Sequence changes in a minibinder against a MaoC-like domain-containing protein

The target is a MaoC-like domain-containing protein from Acidimicrobiales.

Target sequence: MESGATPLRCFEDLNIGEKFQSRWYSGSLRELIDFSLKYDNQYFHVDPQRAKESPFGGIIASGAYTFAIWNKLNLEINGDIAWIAGMGFENFTFPNPLRPDVNFKAESHLIDKRKSESDPQRGIVKHEYKISTESGLTIFACLCPSLVHTREALRQMHI

Starting binder: MESFAERLAREFIASVESGFGPPNREELLELIREAEEVEDLEELQNIEADLSYMRSYLREYGIDKELLKVVSEVLSKLRKKIYEKQK

Predicted starting complex, target first:
């Protein structure tokens, strides 16, 4: 079984200003609770009765869940890019809580790109990423600079 | 009225879960022809999102290399059209 062998979008194929988006996704109450029981076991993430008495008025997703789902959806959008490595996350925020059964989507906006001066076989790109609900609330946002192979570099690597 | 994106997602998921596999190449080529006639940016963006999910699914499960190539080529053409309309 073979996957990922087809050509990828290289540095040269990426255009400043391009915006792409994921499908709509939603997390069920069960999904949110199951994640938090493993990774963020706080009462307002796992116990619906107690969560009603919290400042949130009900279950909300862990921020870690929201980040994990962003990563899943962003791989659908950008998994075909010839990534070398992420250089970190900047302005990493959760402006609004994610609630059960709310529809949301990930958005990817390429805001900057430049060739590496020290290594012409790679480029540097910067994306604005966010998740927005159907009602227009932002539940996740960050800036992420990354390294991407040039087409020639990818060809030399037999990819 | 059901959008193209909703129909594609429903048929794709139902077909894979029932063991019939993803939509065939002829259906995807018809998508290319239909998308070339779509001018509404929001509709194009919805189609692009569903194709990116389909491509990701095909890559992850390794179901059909030739279909993966076709989906990837269609997606590339749609993204160029979307980019030009966003300028």
């Amino acid at each position: 079984m073979e996957s990922g062998a087809t050509p990828l979008r290289c540095f040269e194929d990426l255009n400043i200003g391009e915006k792409f988006q994921s499908r709509w996704y939603s997390g069920s109450l069960r999904e949110l609770i199951d994640f938090s029981l493993k990774y963020d076991n706080q009462y307002f993430h796992v116990d619906p009765q107690r969560a009603k008495e919290s400042p949130f008025g009900g279950i909300i997703a862990s921020g870690a869940y929201t980040f994990a789902i962003w990563n899943k959806l962003n791989l659908e959008i950008n998994g075909d890019i010839a990534w070398i490595a992420g250089m970190g996350f900047e302005n990493f925020t959760f402006p609004n809580p994610l609630r059960p059964d709310v529809n949301f989507k990930a958005e990817s906006h390429l805001i900057d790109k430049r060739k590496s001066e020290s290594d012409p076989q790679r480029g540097i790109v910067k994306h604005e990423y966010k998740i927005s609900t159907e009602s227009g609330l932002t539940i996740f946002a960050c800036l992420c600079p990354s390294l991407v192979h040039t087409r020639e570099a990818l060809r030399q690597m037999h990819i | 009225m059901e959008s193209f994106a909703e129909r594609l997602a429903r048929e794709f998921i139902a077909s894979v879960e029932s063991g019939f596999g993803p939509p065939n190449r002829e259906e995807l080529l018809e998508l290319i022809r239909e998308a070339e006639e779509v001018e509404d940016l929001e509709e194009l963006q919805n189609i692009e999102a569903d194709l990116s999910y389909m491509r990701s699914y095909l890559r992850e499960y390794g179901i059909d290399k030739e279909l993966l190539k076709v989906v990837s080529e269609v997606l590339s053409k749609l993204r160029k059209k979307i980019y030009e309309k966003q300028k």

All structures and outcomes here were computed rather than measured, with each change judged by how a predictive model rated the interface.

The first variant, A49R+Y53L, was a far poorer predicted binder, so the starting sequence remained the working design. Both positions lie on binder helix 3, where A49 had packed against target Q21 and S22, and Y53 against target R23 and E76. The variant could not be placed reliably on the target. Arginine may be too large for the alanine's space, or leucine a poor substitute for the broad tyrosine ring.

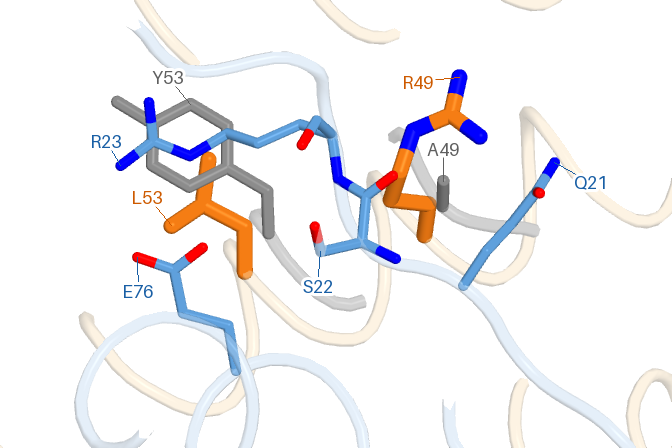
A49R+Y53L near target Q21, S22, R23 and E76, with old side chains in gray, new ones in orange and target residues in blue. Dashes in these pictures mark polar contacts in a single prediction; only those that persist from model to model count as bonds in the text.

With R59E+Y83V, predicted binding was stronger, and this became the working design. On helix 3, R59 had hydrogen-bonded to the backbone of target G79, while glutamate only grazed target T6. On helix 4, Y83 had lain against target N15, G17 and E18 and bonded to the I16 backbone; valine kept just N15. Meanwhile, binder N46 gained a hydrogen bond to target Q21, and binder R55 gained one to the target L75 backbone and no longer sat close to the like-charged target R9. The benefit may have come from this resettling.

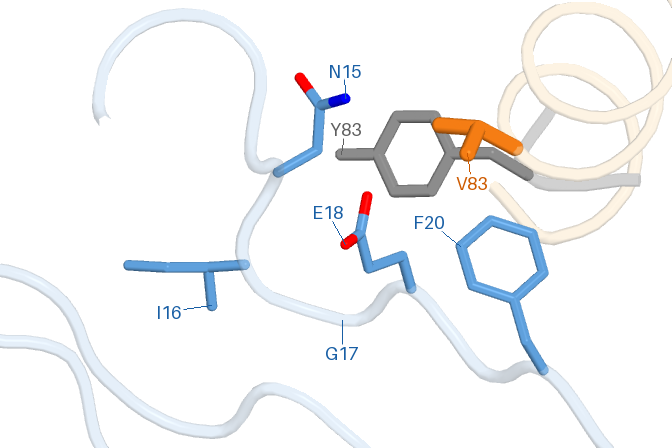
Y83V beside target N15, I16, G17, E18 and F20.

N46S+Y53H+S72Y was predicted to be tolerated, with no clear gain, and was not kept. Serine at 46 on helix 3 lost the hydrogen bond to target Q21. Histidine at 53 preserved the packing on target R23 and E76 and added a hydrogen bond to R23, suggesting that another flat ring can serve there. On helix 4, tyrosine at 72 extended the serine's contact with target P7 to T6 and D80. Gains and losses may have cancelled.

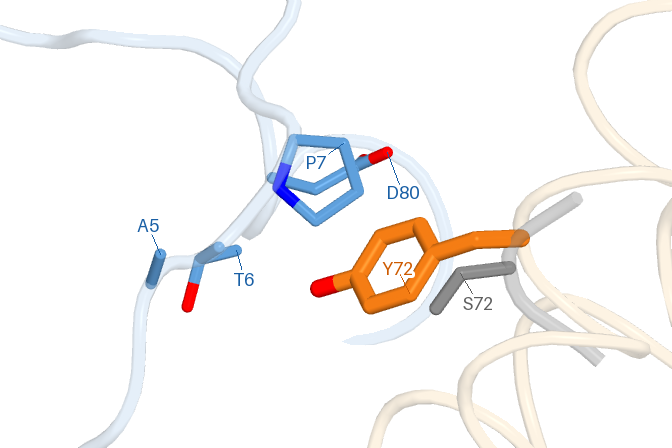
S72Y with target A5, T6, P7 and D80.

R79Q+I82M was computed to be strongly unfavorable and was dropped. On helix 4, R79 had packed against target R9 and F20 and formed a salt bridge with target D80, while I82 also rested on F20. No dependable binding arrangement emerged for the variant. Glutamine has no charge to offer D80, and flexible methionine may fit the phenylalanine less well than branched isoleucine.

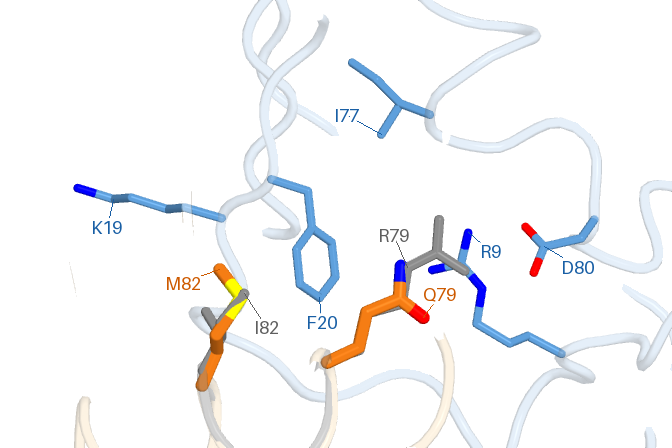
R79Q+I82M overlaid on the working design's pose, with target R9, K19, F20, I77 and D80.

S72L left predicted binding essentially unchanged, and the working design kept its serine. That serine had touched target P7, whereas leucine made no persistent contact, so this part of helix 4 seemed to contribute little.

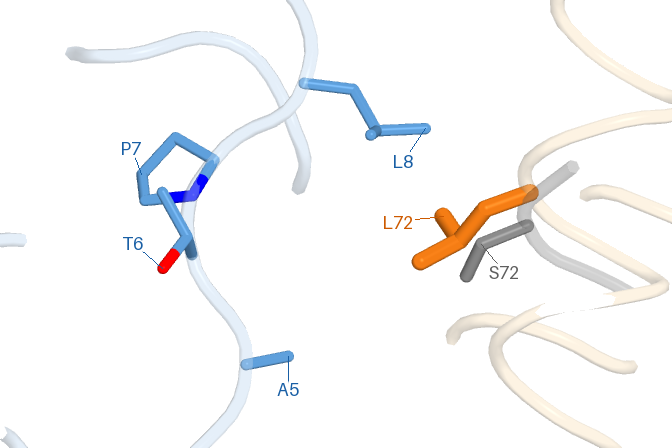
S72L near target A5, T6, P7 and L8.

The modelled interaction got stronger with E48Q+A49G+K65W, and all three changes were carried forward. Glutamine at 48 on helix 3 retained the packing on target F20 and added a hydrogen bond to the Q21 backbone. An amide can donate to a backbone carbonyl, which a charged glutamate cannot. Glycine at 49 only brushed target Q21, S22 and R23, and tryptophan at 65 on helix 4 reached target S3 and G4, where lysine had made no lasting contact. Binder Q45 also bonded to the backbone of target K19 and Q21, and binder N46 switched from target Q21 to K105. Removing the alanine's methyl group may have let helix 3 settle against this strand, though the credit cannot be divided.

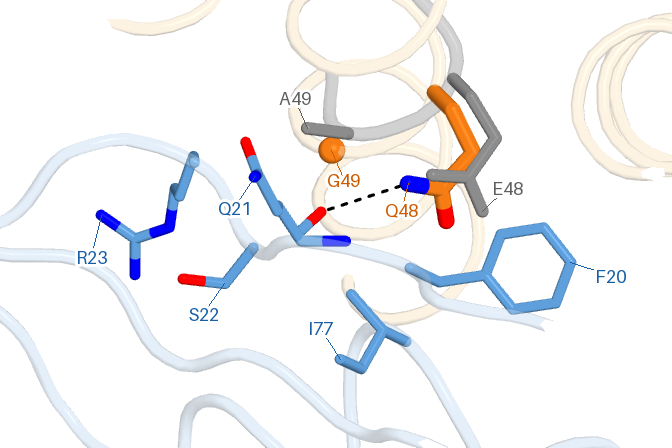
E48Q+A49G with target F20, Q21, S22, R23 and I77.

I13A was predicted to be advantageous and joined the working design. Position 13 is on helix 1, and neither side chain had a stable contact with the target, so the contacts do not explain the result. An effect on the binder's own packing is possible.

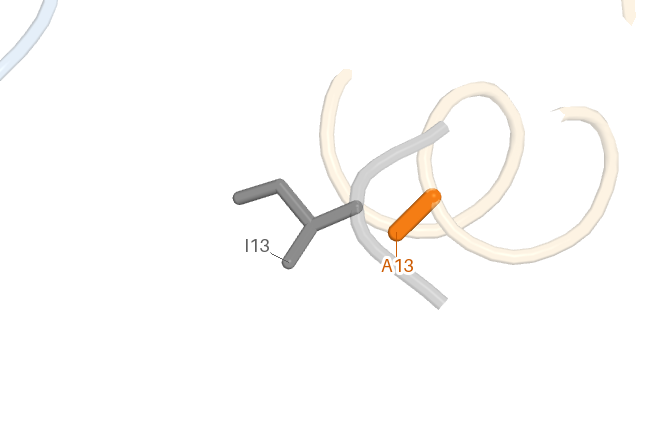
I13A, with no target residue close enough to be drawn.

Q48E+S52Y made predicted binding much weaker and was discarded. Q48 had contacted target F20 and the Q21 backbone, and S52, a turn along helix 3, had packed on target I77. The model found no convincing placement for the variant. Earlier designs had docked with glutamate at 48, which makes crowding by the tyrosine the likelier cause, although losing the amide may have contributed.

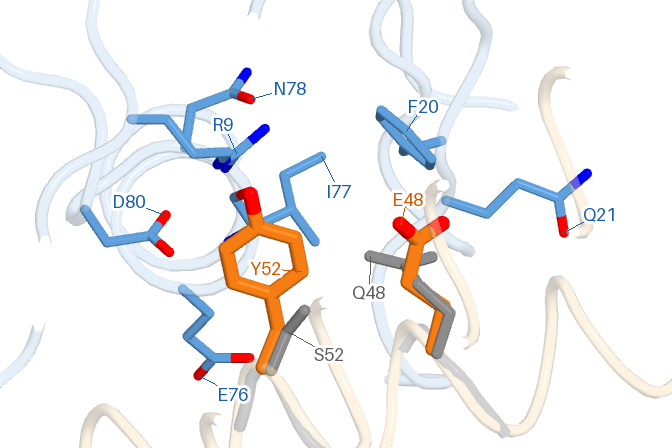
Q48E+S52Y overlaid on the working design's pose, with target R9, F20, Q21, E76, I77, N78 and D80.

G49L+E59D+R79V was predicted to be severely damaging and was not adopted. Its position on the target was uncertain, so the new contacts could not be read. Leucine put bulk where G49 had skimmed target Q21 through R23. Valine could supply neither R79's salt bridge to target D80 nor its side-chain bond to the target I77 backbone. Either seems more consequential than shortening E59, which hardly reached target T6.

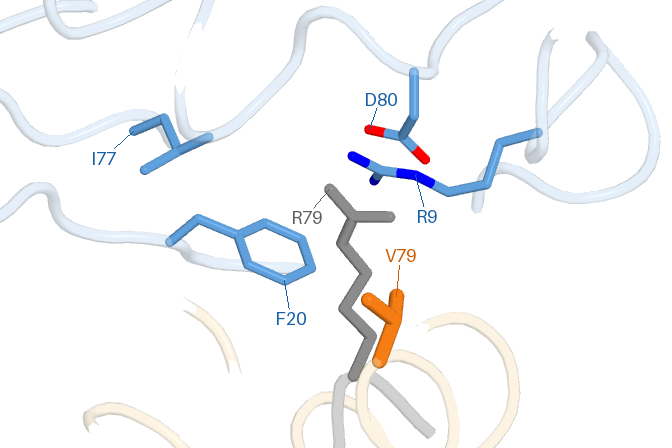
R79V among target R9, F20, I77 and D80.

For Q45E+N46S+S52R, the modelled interaction got far weaker, and the working design stood. These helix 3 positions had provided hydrogen bonds from Q45 to the backbone of target K19 and Q21, a bond from N46 to target K105, and S52's packing on target I77. Again there was no trustworthy placement. N46S had appeared in a tolerated variant, so suspicion falls more on a negative charge facing the target backbone at 45, or on the long arginine at 52.

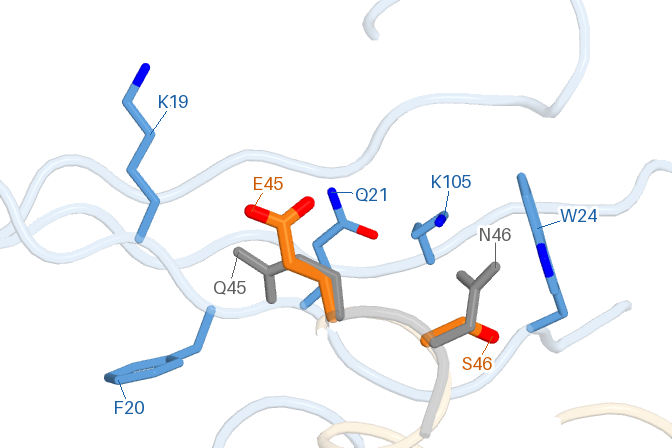
Q45E+N46S overlaid on the working design's pose, with target K19, F20, Q21, W24 and K105.

Q48H+S52K gave a much poorer predicted binder and was set aside. Histidine still packed on target F20 but lost the bond to the Q21 backbone. Lysine at 52 packed on target E76 and I77, bonded to the I77 backbone and formed a salt bridge with D80, while coming close to the positive target R9. However, binder R79 lost its own bond to I77, and binder R55 and S56 lost contacts with target E76. The lysine apparently gained contacts at its neighbors' expense, consistent with there being little room at 52.

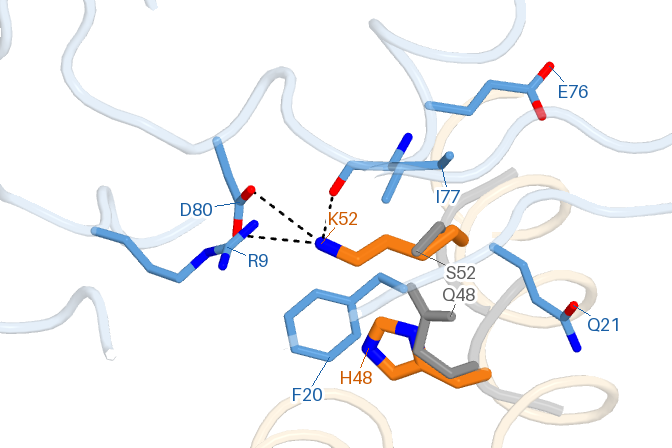
Q48H+S52K with target R9, F20, Q21, E76, I77 and D80.

E59V+S72A was computed to be favorable and became the working design. Both old side chains had just grazed target T6, and neither replacement held any contact. Elsewhere, binder N46 bonded to target Q21 and W24, and binder V83 packed on target F20, while binder Q45 lost its backbone bonds and S52 its contact with target I77. Any benefit was probably indirect, through a small shift in how the helices sat.

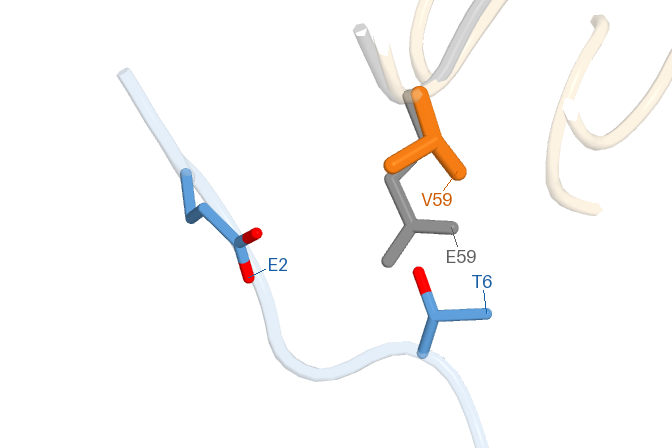
E59V near target E2 and T6.

Predicted binding fell sharply with D50W+R79Y+Q86Y, which was not kept. Tryptophan at 50 on helix 3 packed on target R23, which aspartate had scarcely touched. On helix 4, tyrosine at 79 still lay against target R9 and F20 but lost the D80 salt bridge and the I77 backbone bond. Tyrosine at 86 packed on target K19 without the glutamine's bond to its backbone, and binder V83 came off target F20. Aromatic packing apparently could not replace these polar interactions.

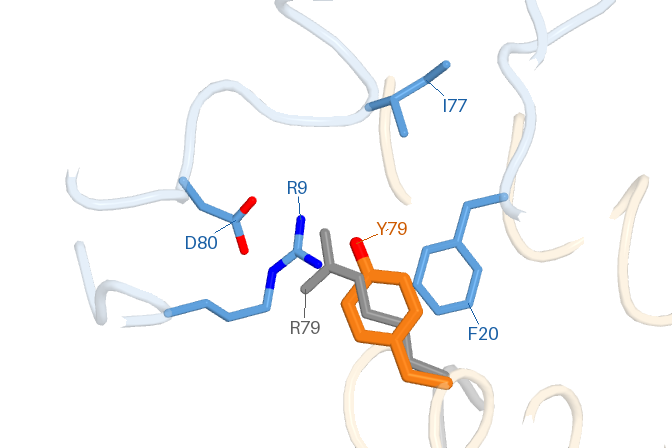
R79Y among target R9, F20, I77 and D80.

N46F+R55Y was computed to be unfavorable, leaving the working design as it was. Phenylalanine packed on target Q21 and W24 but could not hydrogen-bond to them as asparagine had. Tyrosine at 55 on helix 3 exchanged the arginine's contact with target D80 for packing on L8 and a bond to the T6 backbone. Binder Q45 regained its backbone bonds, but binder V83 lost target F20. Giving up the amide, or the positive charge near D80, may have outweighed the gains.

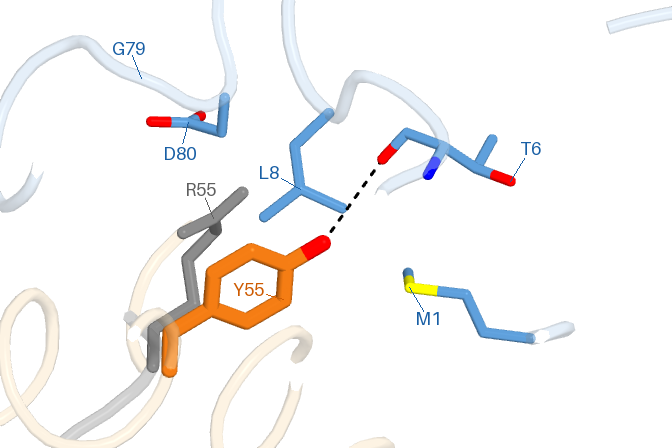
R55Y with target M1, T6, L8, G79 and D80.

With N46Q+R79K, the modelled interaction got weaker, and neither change was retained. The longer glutamine lost the hydrogen bonds to target Q21 and W24 and only brushed Q21. Lysine reproduced the arginine's contacts, including the salt bridge to target D80 and the bond to the I77 backbone. That points toward position 46, although lysine may make the same contacts less effectively.

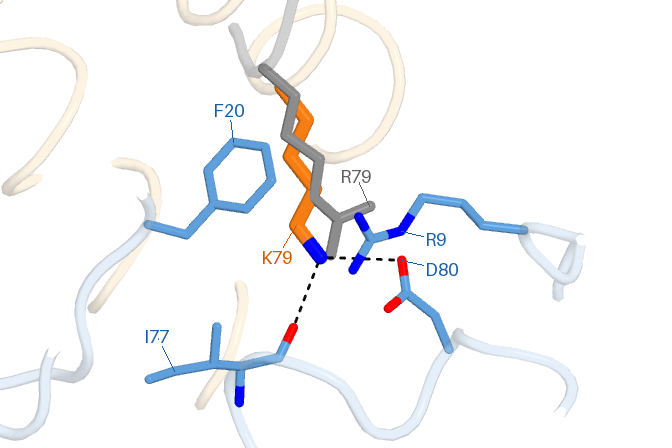
R79K among target R9, F20, I77 and D80.

G62E+I82F was predicted to be highly damaging and was rejected. Binder position 62 lies in a loop and had no regular target contact before or after. Phenylalanine at 82 still packed on target F20, and binder Q45 gained contacts along target K19 through Q21, but binder N46 lost its bonds to target Q21 and W24, and binder R79 stopped packing on target R9. The larger ring may have shifted the binder, or the loop may have needed glycine's flexibility.

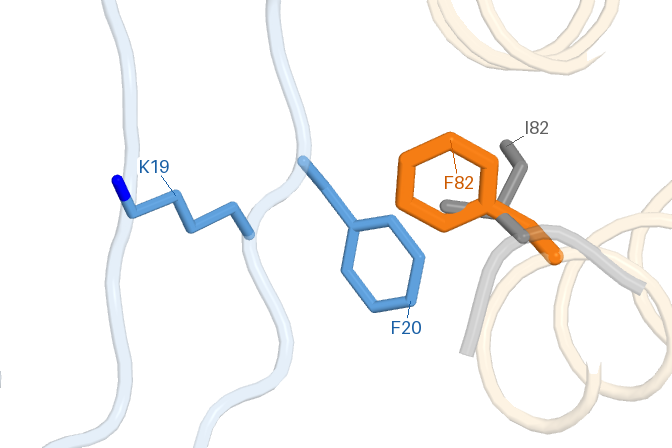
I82F beside target K19 and F20.

The best design overall was the one reached with E59V+S72A, a far better predicted binder than the start, with a confidently modelled interface. It carried I13A+E48Q+A49G+R59V+K65W+S72A+Y83V.

Final binder: MESFAERLAREFAASVESGFGPPNREELLELIREAEEVEDLEELQNIQGDLSYMRSYLVEYGIDWELLKVVAEVLSKLRKKIVEKQK

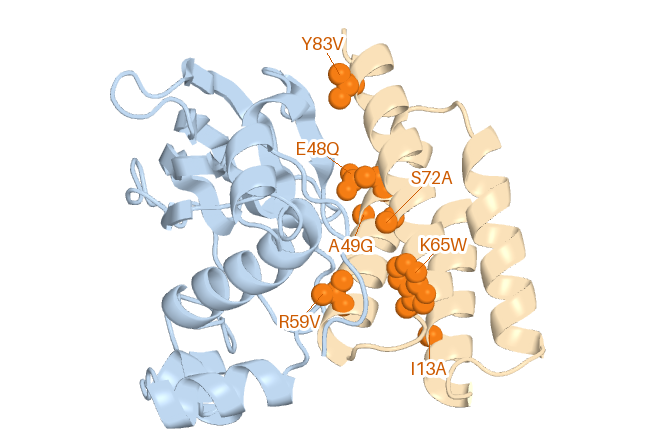
The final complex, with the target in pale blue, the binder in pale orange and side chains that differ from the start as orange spheres.

For this target, the predictions favor binder helices 3 and 4 covering the strand around target F20 and the patch at target E76, I77 and D80. Target F20 was met by binder Q48, R79, I82 and V83, with the branched aliphatic isoleucine preferred at 82. Binder position 79 appears to need a long, positive side chain, preferably arginine, that reaches target D80 and the I77 backbone, even with target R9 nearby. Amides suited the strand: binder Q45 against target Q21, N46 bonding to target Q21 and W24, Q48 to the Q21 backbone and Q86 to the K19 backbone. A ring at binder 53 covered target R23 and E76, supported by binder S56 on E76 and R55 on D80.

The predictions also favor small residues at binder 49 and 52, and alanine at 13, away from the interface. They argue against bulk at 49 or 52, an uncharged residue at 79, and trading hydrogen bonds for aromatic packing. Most changes were tested in combination, so these preferences are inferences, strongest where several variants agreed.